Researcher: The target is shikimate kinase from Enterococcus: MDSIVLIGFMGAGKTTISKELASTIDYHRVDMDDVLVERIGPINRYFEEHGEASFRQHETKLLKEAVEQSSVIATGGGVILQKENQNVLANKMVIYLKADPEVLIERIRNDKQNIRPNAANKNDGEIKKLFFSREKLYEKLAKVTVDTSYKTPQEIVQEILEKVGL

The starting minibinder is: SPLTPEEEAGKKALDDFLSDRVVPSLVNSPGDSEEPSKLLKEFLQMLKTLPLPKKVKEMHFDELVMLFRA

Predicted structure:
């Protein structure tokens, strides 16, 4: 009954690692963004129509449900910002997928779906500011930290298994 | 097609709001702060009033949400 919760900044590998880890240990995989889209529709549209606070309430409800299953949970980057979510995670196996900020920025910049030539260059420094402002919170919440910057998914999953005792 | 001077000024206002208001608020606000939600409402009002192409407005809103969820 032990859920495993992956947290980390955007681009850190939560989607890929959650899939590989869940397959390896024969757990269900919960991708919170996918489930939220099924429940409330496209997230950006929901933000526009109903606001951030309403979105966060749905996100918290889903998190509470997901942690009660034998599952590997990929969280959205903002999940850790809500105090209620921090309380939910406090006694769970939380894994911080960490990456160098330069690696994160490169992944974000090269994402074909989100490439914005001018905005991407302007925003690199701002993304770093967000990363550093949140790093202590990730570290506080996590039981285990794994650096993903220069490792294969298989290496990362193996490190997770060793550190959590599976 | 290139933006008119008025549209360029509107685009700059959105870009500046993100860099000068939104990001500092996200960096400096504790969890549970109401300030980011207030900035979201203000940004939406800017989008309603600025004379910009719909695609430009959508791109800037997507960037705002990305920052909130980064």
């Amino acid at each position: 009954m032990d859920s495993i919760v992956l947290i980390g900044f955007m681009g850190a590998g939560k989607t890929t690692i959650s899939k590989e880890l869940a397959s390896t240990i024969d757990y269900h995989r919960v991708d919170m963004d996918d489930v939220l889209v099924e429940r409330i529709g496209p997230i950006n549209r929901y933000f526009e129509e109903h606001g951030e606070a309403s979105f966060r309430q749905h996100e918290t409800k889903l998190l509470k449900e997901a942690v009660e299953q034998s599952s590997v949970i990929a969280t959205g980057g903002g999940v850790i910002l809500q105090k209620e979510n921090q309380n939910v995670l406090a006694n769970k196996m939380v894994i911080y997928l960490k990456a160098d900020p330069e690696v994160l920025i490169e992944r974000i910049r090269n994402d074909k779906q989100n490439i914005r030539p001018n905005a991407a260059n302007k925003n690199d420094g701002e993304i770093k500011k967000l990363f550093f402002s949140r790093e202590k919170l990730y570290e506080k919440l996590a039981k285990v930290t794994v650096d993903t910057s220069y490792k294969t998914p298989q290496e990362i999953v193996q490190e997770i298994l060793e550190k959590v005792g599976l | 097609s290139p933006l008119t001077p008025e549209e360029e000024a509107g685009k700059k206002a959105l870009d500046d709001f993100l860099s000068d208001r939104v990001v500092p608020s996200l960096v400096n606000s504790p969890g549970d702060s109401e300030e980011p939600s207030k900035l979201l409402k203000e940004f939406l009002q800017m989008l309603k009033t600025l004379p910009l192409p719909k695609k430009v407005k959508e791109m800037h809103f997507d960037e705002l949400v990305m920052l909130f969820r980064a």

Modeller: All structures and effects on binding here are computed predictions, not measurements.

Researcher: Binder F61, in helix 3, rests against target N44, F47 and E48. Does binding get worse or better with F61K?

Modeller: Worse, the prediction says, so the starting design remains the incumbent. Lysine forms a salt bridge with target E48 but leaves N44 and F47, and binder L40 loses target G51. The charge pair probably cannot replace the ring's broad packing.

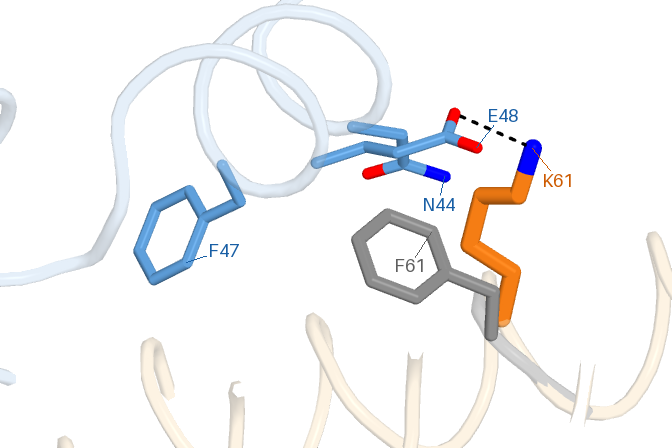
Binder substitution F61K, with the old side chain gray, the new one orange, and target N44, F47 and E48 blue. Only one of the repeated predictions is pictured each time, with dashes for its possible hydrogen bonds; a bond that most other predictions lack is treated as absent in the text.

Researcher: Binder loop residue D32 has no steady target contact, while the terminal A70 touches target F9 and M10, with a backbone hydrogen bond to M10. Does D32Q with A70T retain, exceed or fall short of the incumbent's binding?

Modeller: It is predicted to fall far short, with no reliable placement on the target. Branched threonine may crowd the binder's end, but the substitutions are not separated.

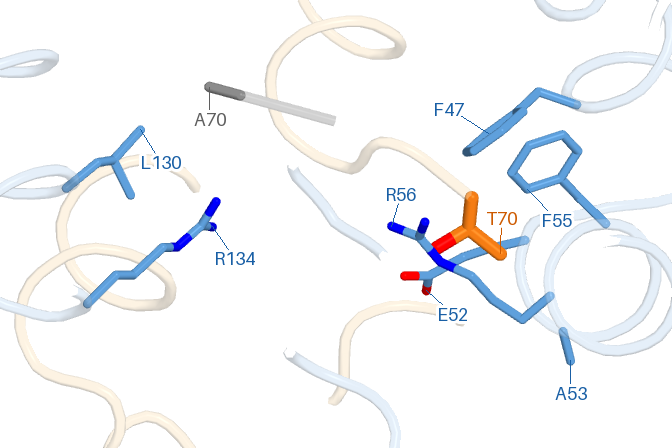
A70T, overlaid on the earlier pose, with target residues including F47, R56 and R134.

Researcher: What's the verdict on L18I with S37D? Binder L18, in helix 1, makes no lasting target contact, and S37, in helix 2, hydrogen-bonds to target E52.

Modeller: Favorable: stronger predicted binding, and both substitutions carry forward. Binder D37 sits against target G51 and E52 and hydrogen-bonds to the backbone of E52 and A53. Target E52 also gains binder P36 and loses binder F68. Aspartate plausibly caps exposed backbone NH groups at the start of a target helix, though I18, still off the interface, could contribute indirectly.

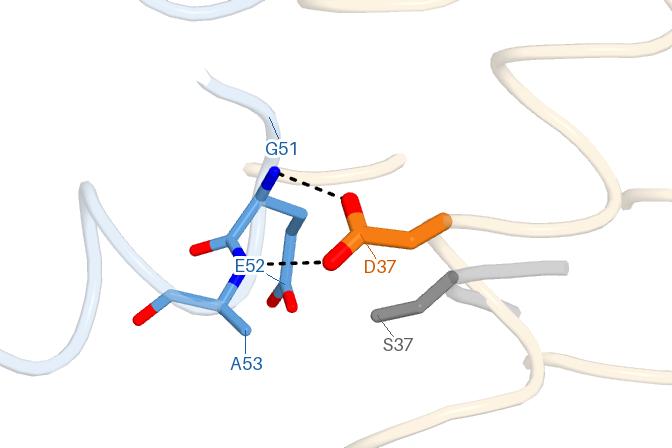
S37D beside target G51, E52 and A53.

Researcher: Is binding better or worse with F61P and A70G? These replace the binder's ring near target E48 and its methyl group against target F9 and M10.

Modeller: Much worse, most likely, and no dependable complex emerges. Proline may disrupt helix 3, while glycine removes packing and loosens the terminus. Either could be responsible.

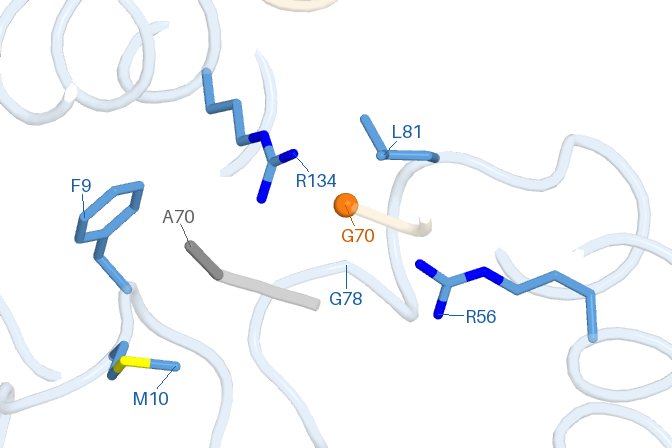
A70G, overlaid on the earlier pose, with target residues including F9, M10 and R134.

Researcher: Binder L44, in helix 2, touches target E48. Binder R69, in helix 3, salt-bridges to target D33, lies against I43 and F47, and bonds backbone to backbone with G78. How does L44K with R69V compare with the incumbent?

Modeller: Its predicted binding falls far short, and its position is uncertain. Valine lacks the reach and charge to pair with target D33, a plausible cause, although L44K may also hurt.

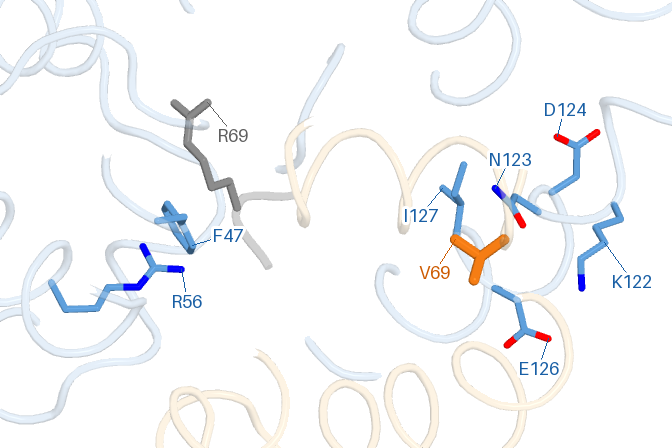
R69V, overlaid on the earlier pose, with target residues including F47, R56 and N123.

Researcher: Binder L26 in helix 1 and L67 in helix 3 both lean on target L130. What's the verdict on L26K with L67F?

Modeller: Unfavorable: much weaker predicted binding, without a settled arrangement. A charge and a bulkier ring could each spoil this hydrophobic cluster of leucines.

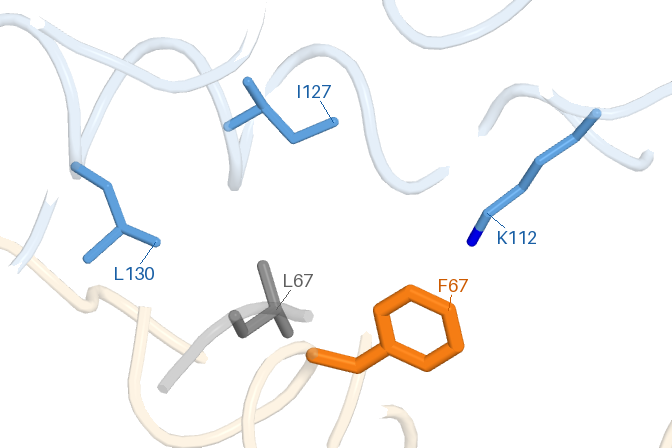
L67F, overlaid on the earlier pose, with target K112, I127 and L130.

Researcher: Binder E63, in helix 3, hydrogen-bonds to target N123, and binder R69 pairs with target D33. Does E63W with R69G make binding worse or better?

Modeller: Far worse, as modelled. Tryptophan reaches target I108, P117 and I127, but glycine keeps only the backbone bond to target G78. Binder A70 loses its bond to target M10, and binder D37 comes near the like charge of target E52. Losing arginine may outweigh the added packing, though neither substitution is isolated.

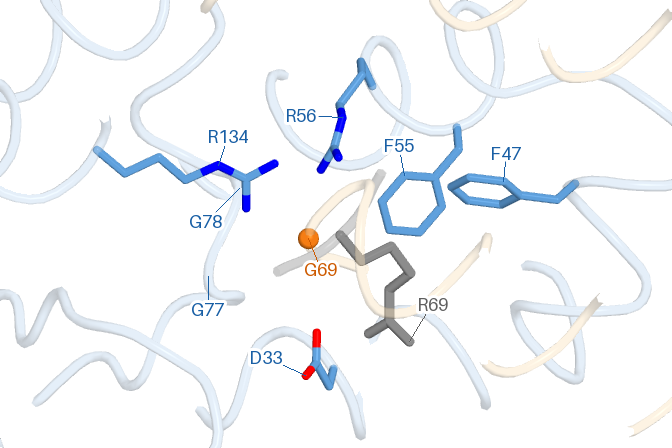
R69G with target residues including D33, F47, G77 and G78.

Researcher: Binder D37 holds the backbone of target E52 and A53, and binder M66, in helix 3, meets target M10. Does D37P with M66L match, exceed or fall short of the incumbent?

Modeller: It falls far short in the prediction. Leucine still meets target M10, but proline only grazes target E52, which trades binder P36 for F68. The missing aspartate hydrogen bonds are the likelier cause, without clearing M66L.

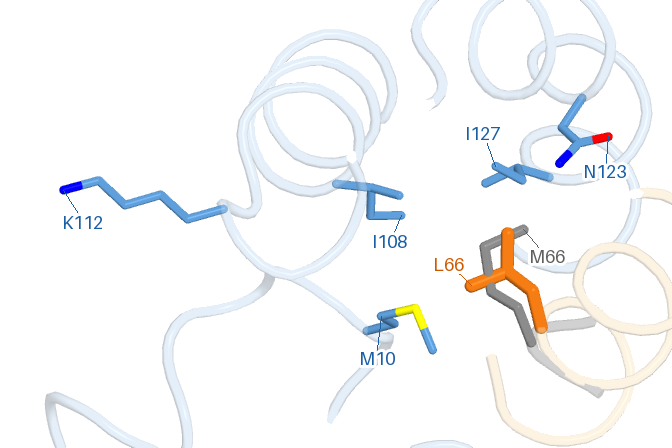
M66L with target residues including M10, I108 and I127.

Researcher: What's the verdict on V23H? This binder valine in helix 1 nestles against target E126 and K129.

Modeller: Unfavorable: binding is expected to be much weaker, and the design has no trustworthy placement. The larger, more polar histidine may not fit where valine meets those side chains.

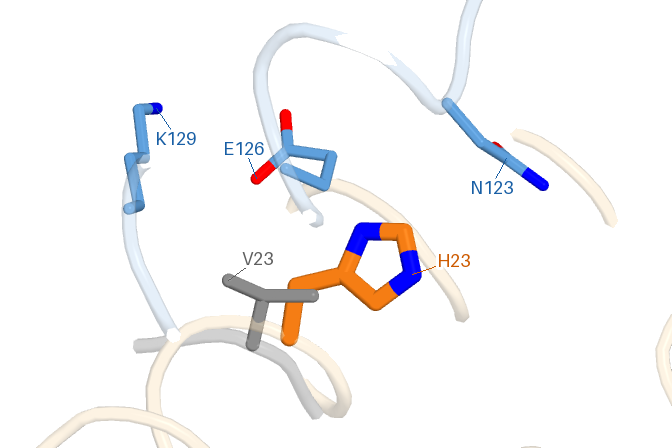
V23H, overlaid on the earlier pose, with target N123, E126 and K129.

Researcher: Binder K11, in helix 1, sits near the like-charged target R116, and binder V65, in helix 3, touches target N44 and F47. Is binding better or worse with K11E and V65S?

Modeller: Neither, by the prediction, so the incumbent stays. Glutamate salt-bridges to target R116, binder H60 also engages that arginine, and serine keeps valine's partners. Both substitutions may be neutral, or better charge pairing may offset a smaller hydrophobic surface.

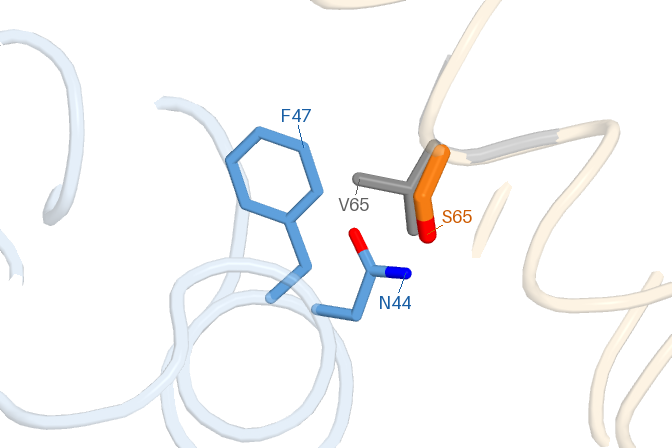
V65S beside target N44 and F47.

Researcher: Binder F68, in helix 3, lies against target F47, and its backbone hydrogen-bonds to target R56. Does F68M retain, exceed or fall short of the incumbent's binding?

Modeller: It is computed to fall far short. No reliable complex forms, so contacts cannot explain the loss. Flexible methionine may seat this part of the helix less firmly.

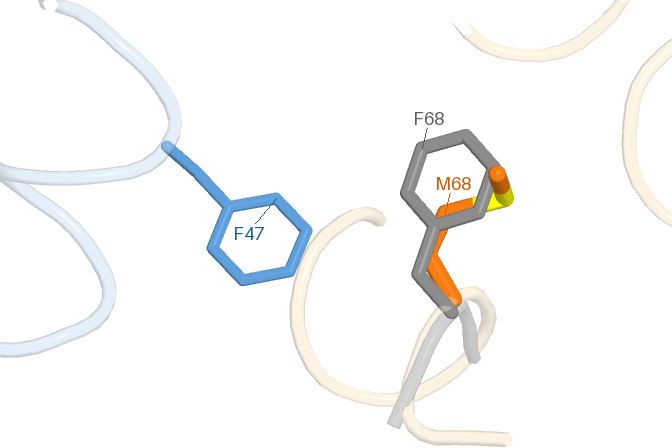
F68M, overlaid on the earlier pose, with target F47.

Researcher: Binder P36, in helix 2, touches target E52. What's the verdict on P36M?

Modeller: Favorable: stronger predicted binding, making this the incumbent. Methionine still touches target E52, while binder S33 gains a hydrogen bond to that glutamate and contact with target A53. Binder L40 now reaches target F47. Replacing proline may let helix 2 settle more closely against the target.

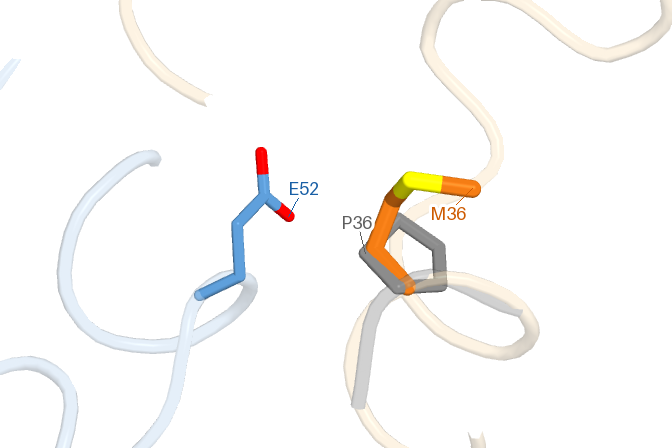
P36M beside target E52.

Researcher: Does D37L make binding worse or better? The binder's aspartate contacts target G51 and E52 and bonds to the backbone of E52 and A53.

Modeller: Far worse, in the prediction. Leucine finds no stable contact, the binder shifts, and the contacts just gained by binder S33 and L40 disappear. This single substitution suggests that the site needs a hydrogen-bond acceptor, which serine and aspartate offer and the leucine and proline side chains lack.

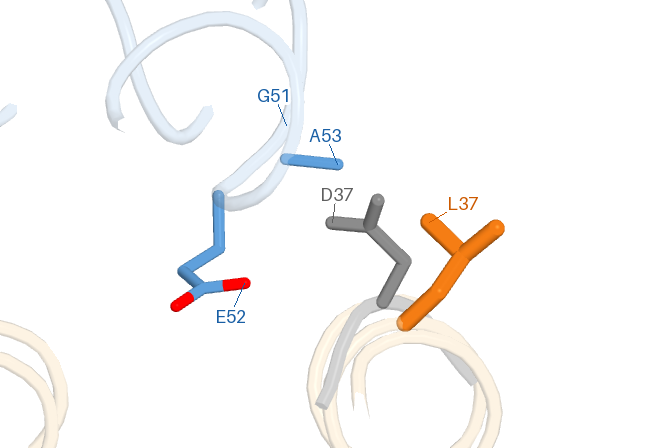
D37L with target G51, E52 and A53.

Researcher: In the incumbent, binder E63 salt-bridges to target K122. Where does E63Y stand against it?

Modeller: It exceeds the incumbent's predicted binding and takes its place. Tyrosine rests on target P117 and N123, hydrogen-bonding to the backbone and side chain of N123 and to E126. Binder M66 also gains target I127. A ring with a polar tip seems to suit this partly polar surface.

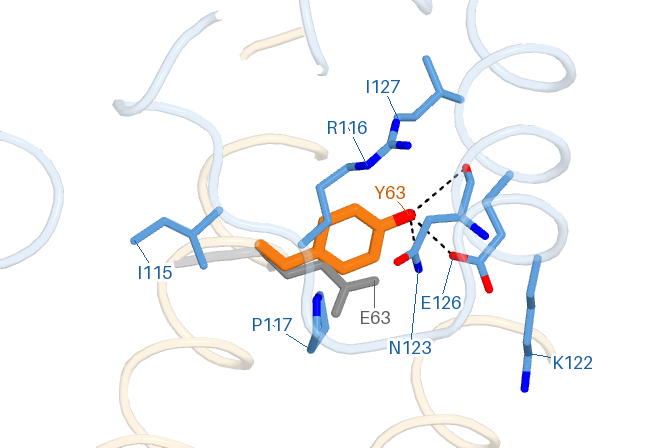
E63Y with target residues including P117, K122, N123 and E126.

Researcher: Binder M59, in helix 3, lies along target I115, R116 and P117. What's the verdict on M59F?

Modeller: Indifferent: no real predicted change, so methionine stays. Phenylalanine keeps only target P117, and binder Y63 loses a hydrogen bond to target N123. Meanwhile target R116 gains a salt bridge with binder D15 and contact with binder H60. Gains and losses apparently balance.

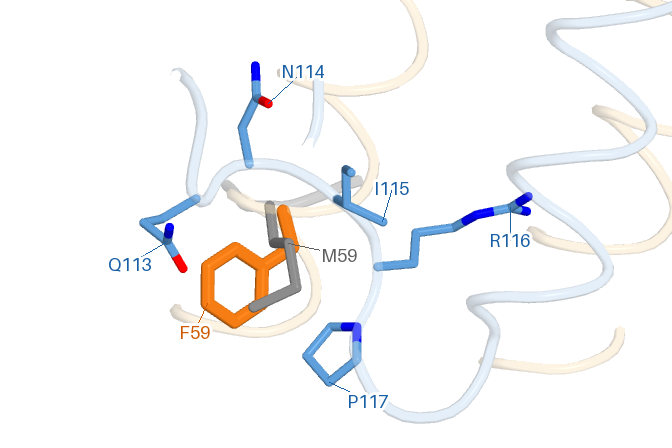
M59F with target residues including I115, R116 and P117.

Researcher: Binder D62, in helix 3, hydrogen-bonds to target N44. Is binding better or worse with D62N?

Modeller: Most likely neither, and the incumbent stands. Asparagine makes the same modelled bond, suggesting that the charge is dispensable.

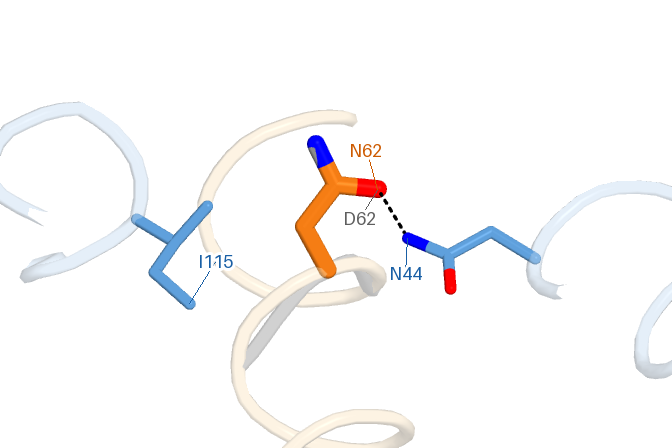
D62N with target N44 and I115.

Researcher: Binder Y63 engages target P117, N123 and E126, while binder F68 contacts target F47, E52 and R56. Does Y63N with F68V retain, exceed or fall short of the incumbent's binding?

Modeller: It retains it, as predicted, and neither substitution is kept. Asparagine only brushes target N123, while valine preserves phenylalanine's contacts. Binder D15 gains a salt bridge to target K122, but binder L40 loses target F47 and G51. The contacts do not readily explain why losing tyrosine costs so little. Valine might compensate, and binder position 68 apparently need not be aromatic.

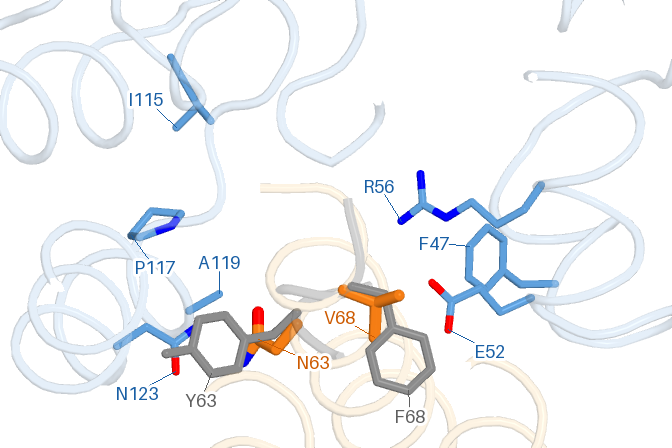
F68V and Y63N with target residues including F47, E52, R56 and N123.

Researcher: Which design ranks best overall?

Modeller: The one carrying L18I, P36M, S37D and E63Y, with far better predicted binding than the start and a confidently modelled interface: SPLTPEEEAGKKALDDFISDRVVPSLVNSPGDSEEMDKLLKEFLQMLKTLPLPKKVKEMHFDYLVMLFRA

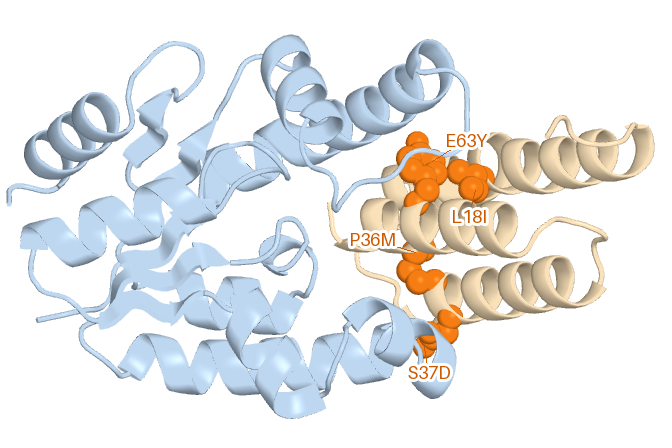
The final complex, with the target pale blue, the binder pale orange, and side chains that differ from the start as orange spheres.

Researcher: What does this target want from a binder?

Modeller: In binder helix 2, the predictions favor aspartate at 37 to accept hydrogen bonds from the backbone of target E52 and A53, with methionine over proline at 36. In helix 3, they favor phenylalanine over lysine at 61, and tyrosine over glutamate at 63, facing target P117 and N123. Binder position 68 takes phenylalanine against target F47, or valine when paired with asparagine at 63, but fares badly with methionine. In helix 1, compact valine at 23 is preferred to histidine.

Paired substitutions give less certain support for keeping binder R69 against target D33, a small alanine at 70 against target F9 and M10, and binder leucines 26 and 67 around target L130. Binder positions 59 and 62 tolerate similar side chains, and 11 and 65 tolerate a joint change. The predictions argue against stripping the acceptor from 37, placing proline in the contacting helices, or putting lysine where hydrophobic side chains meet the target.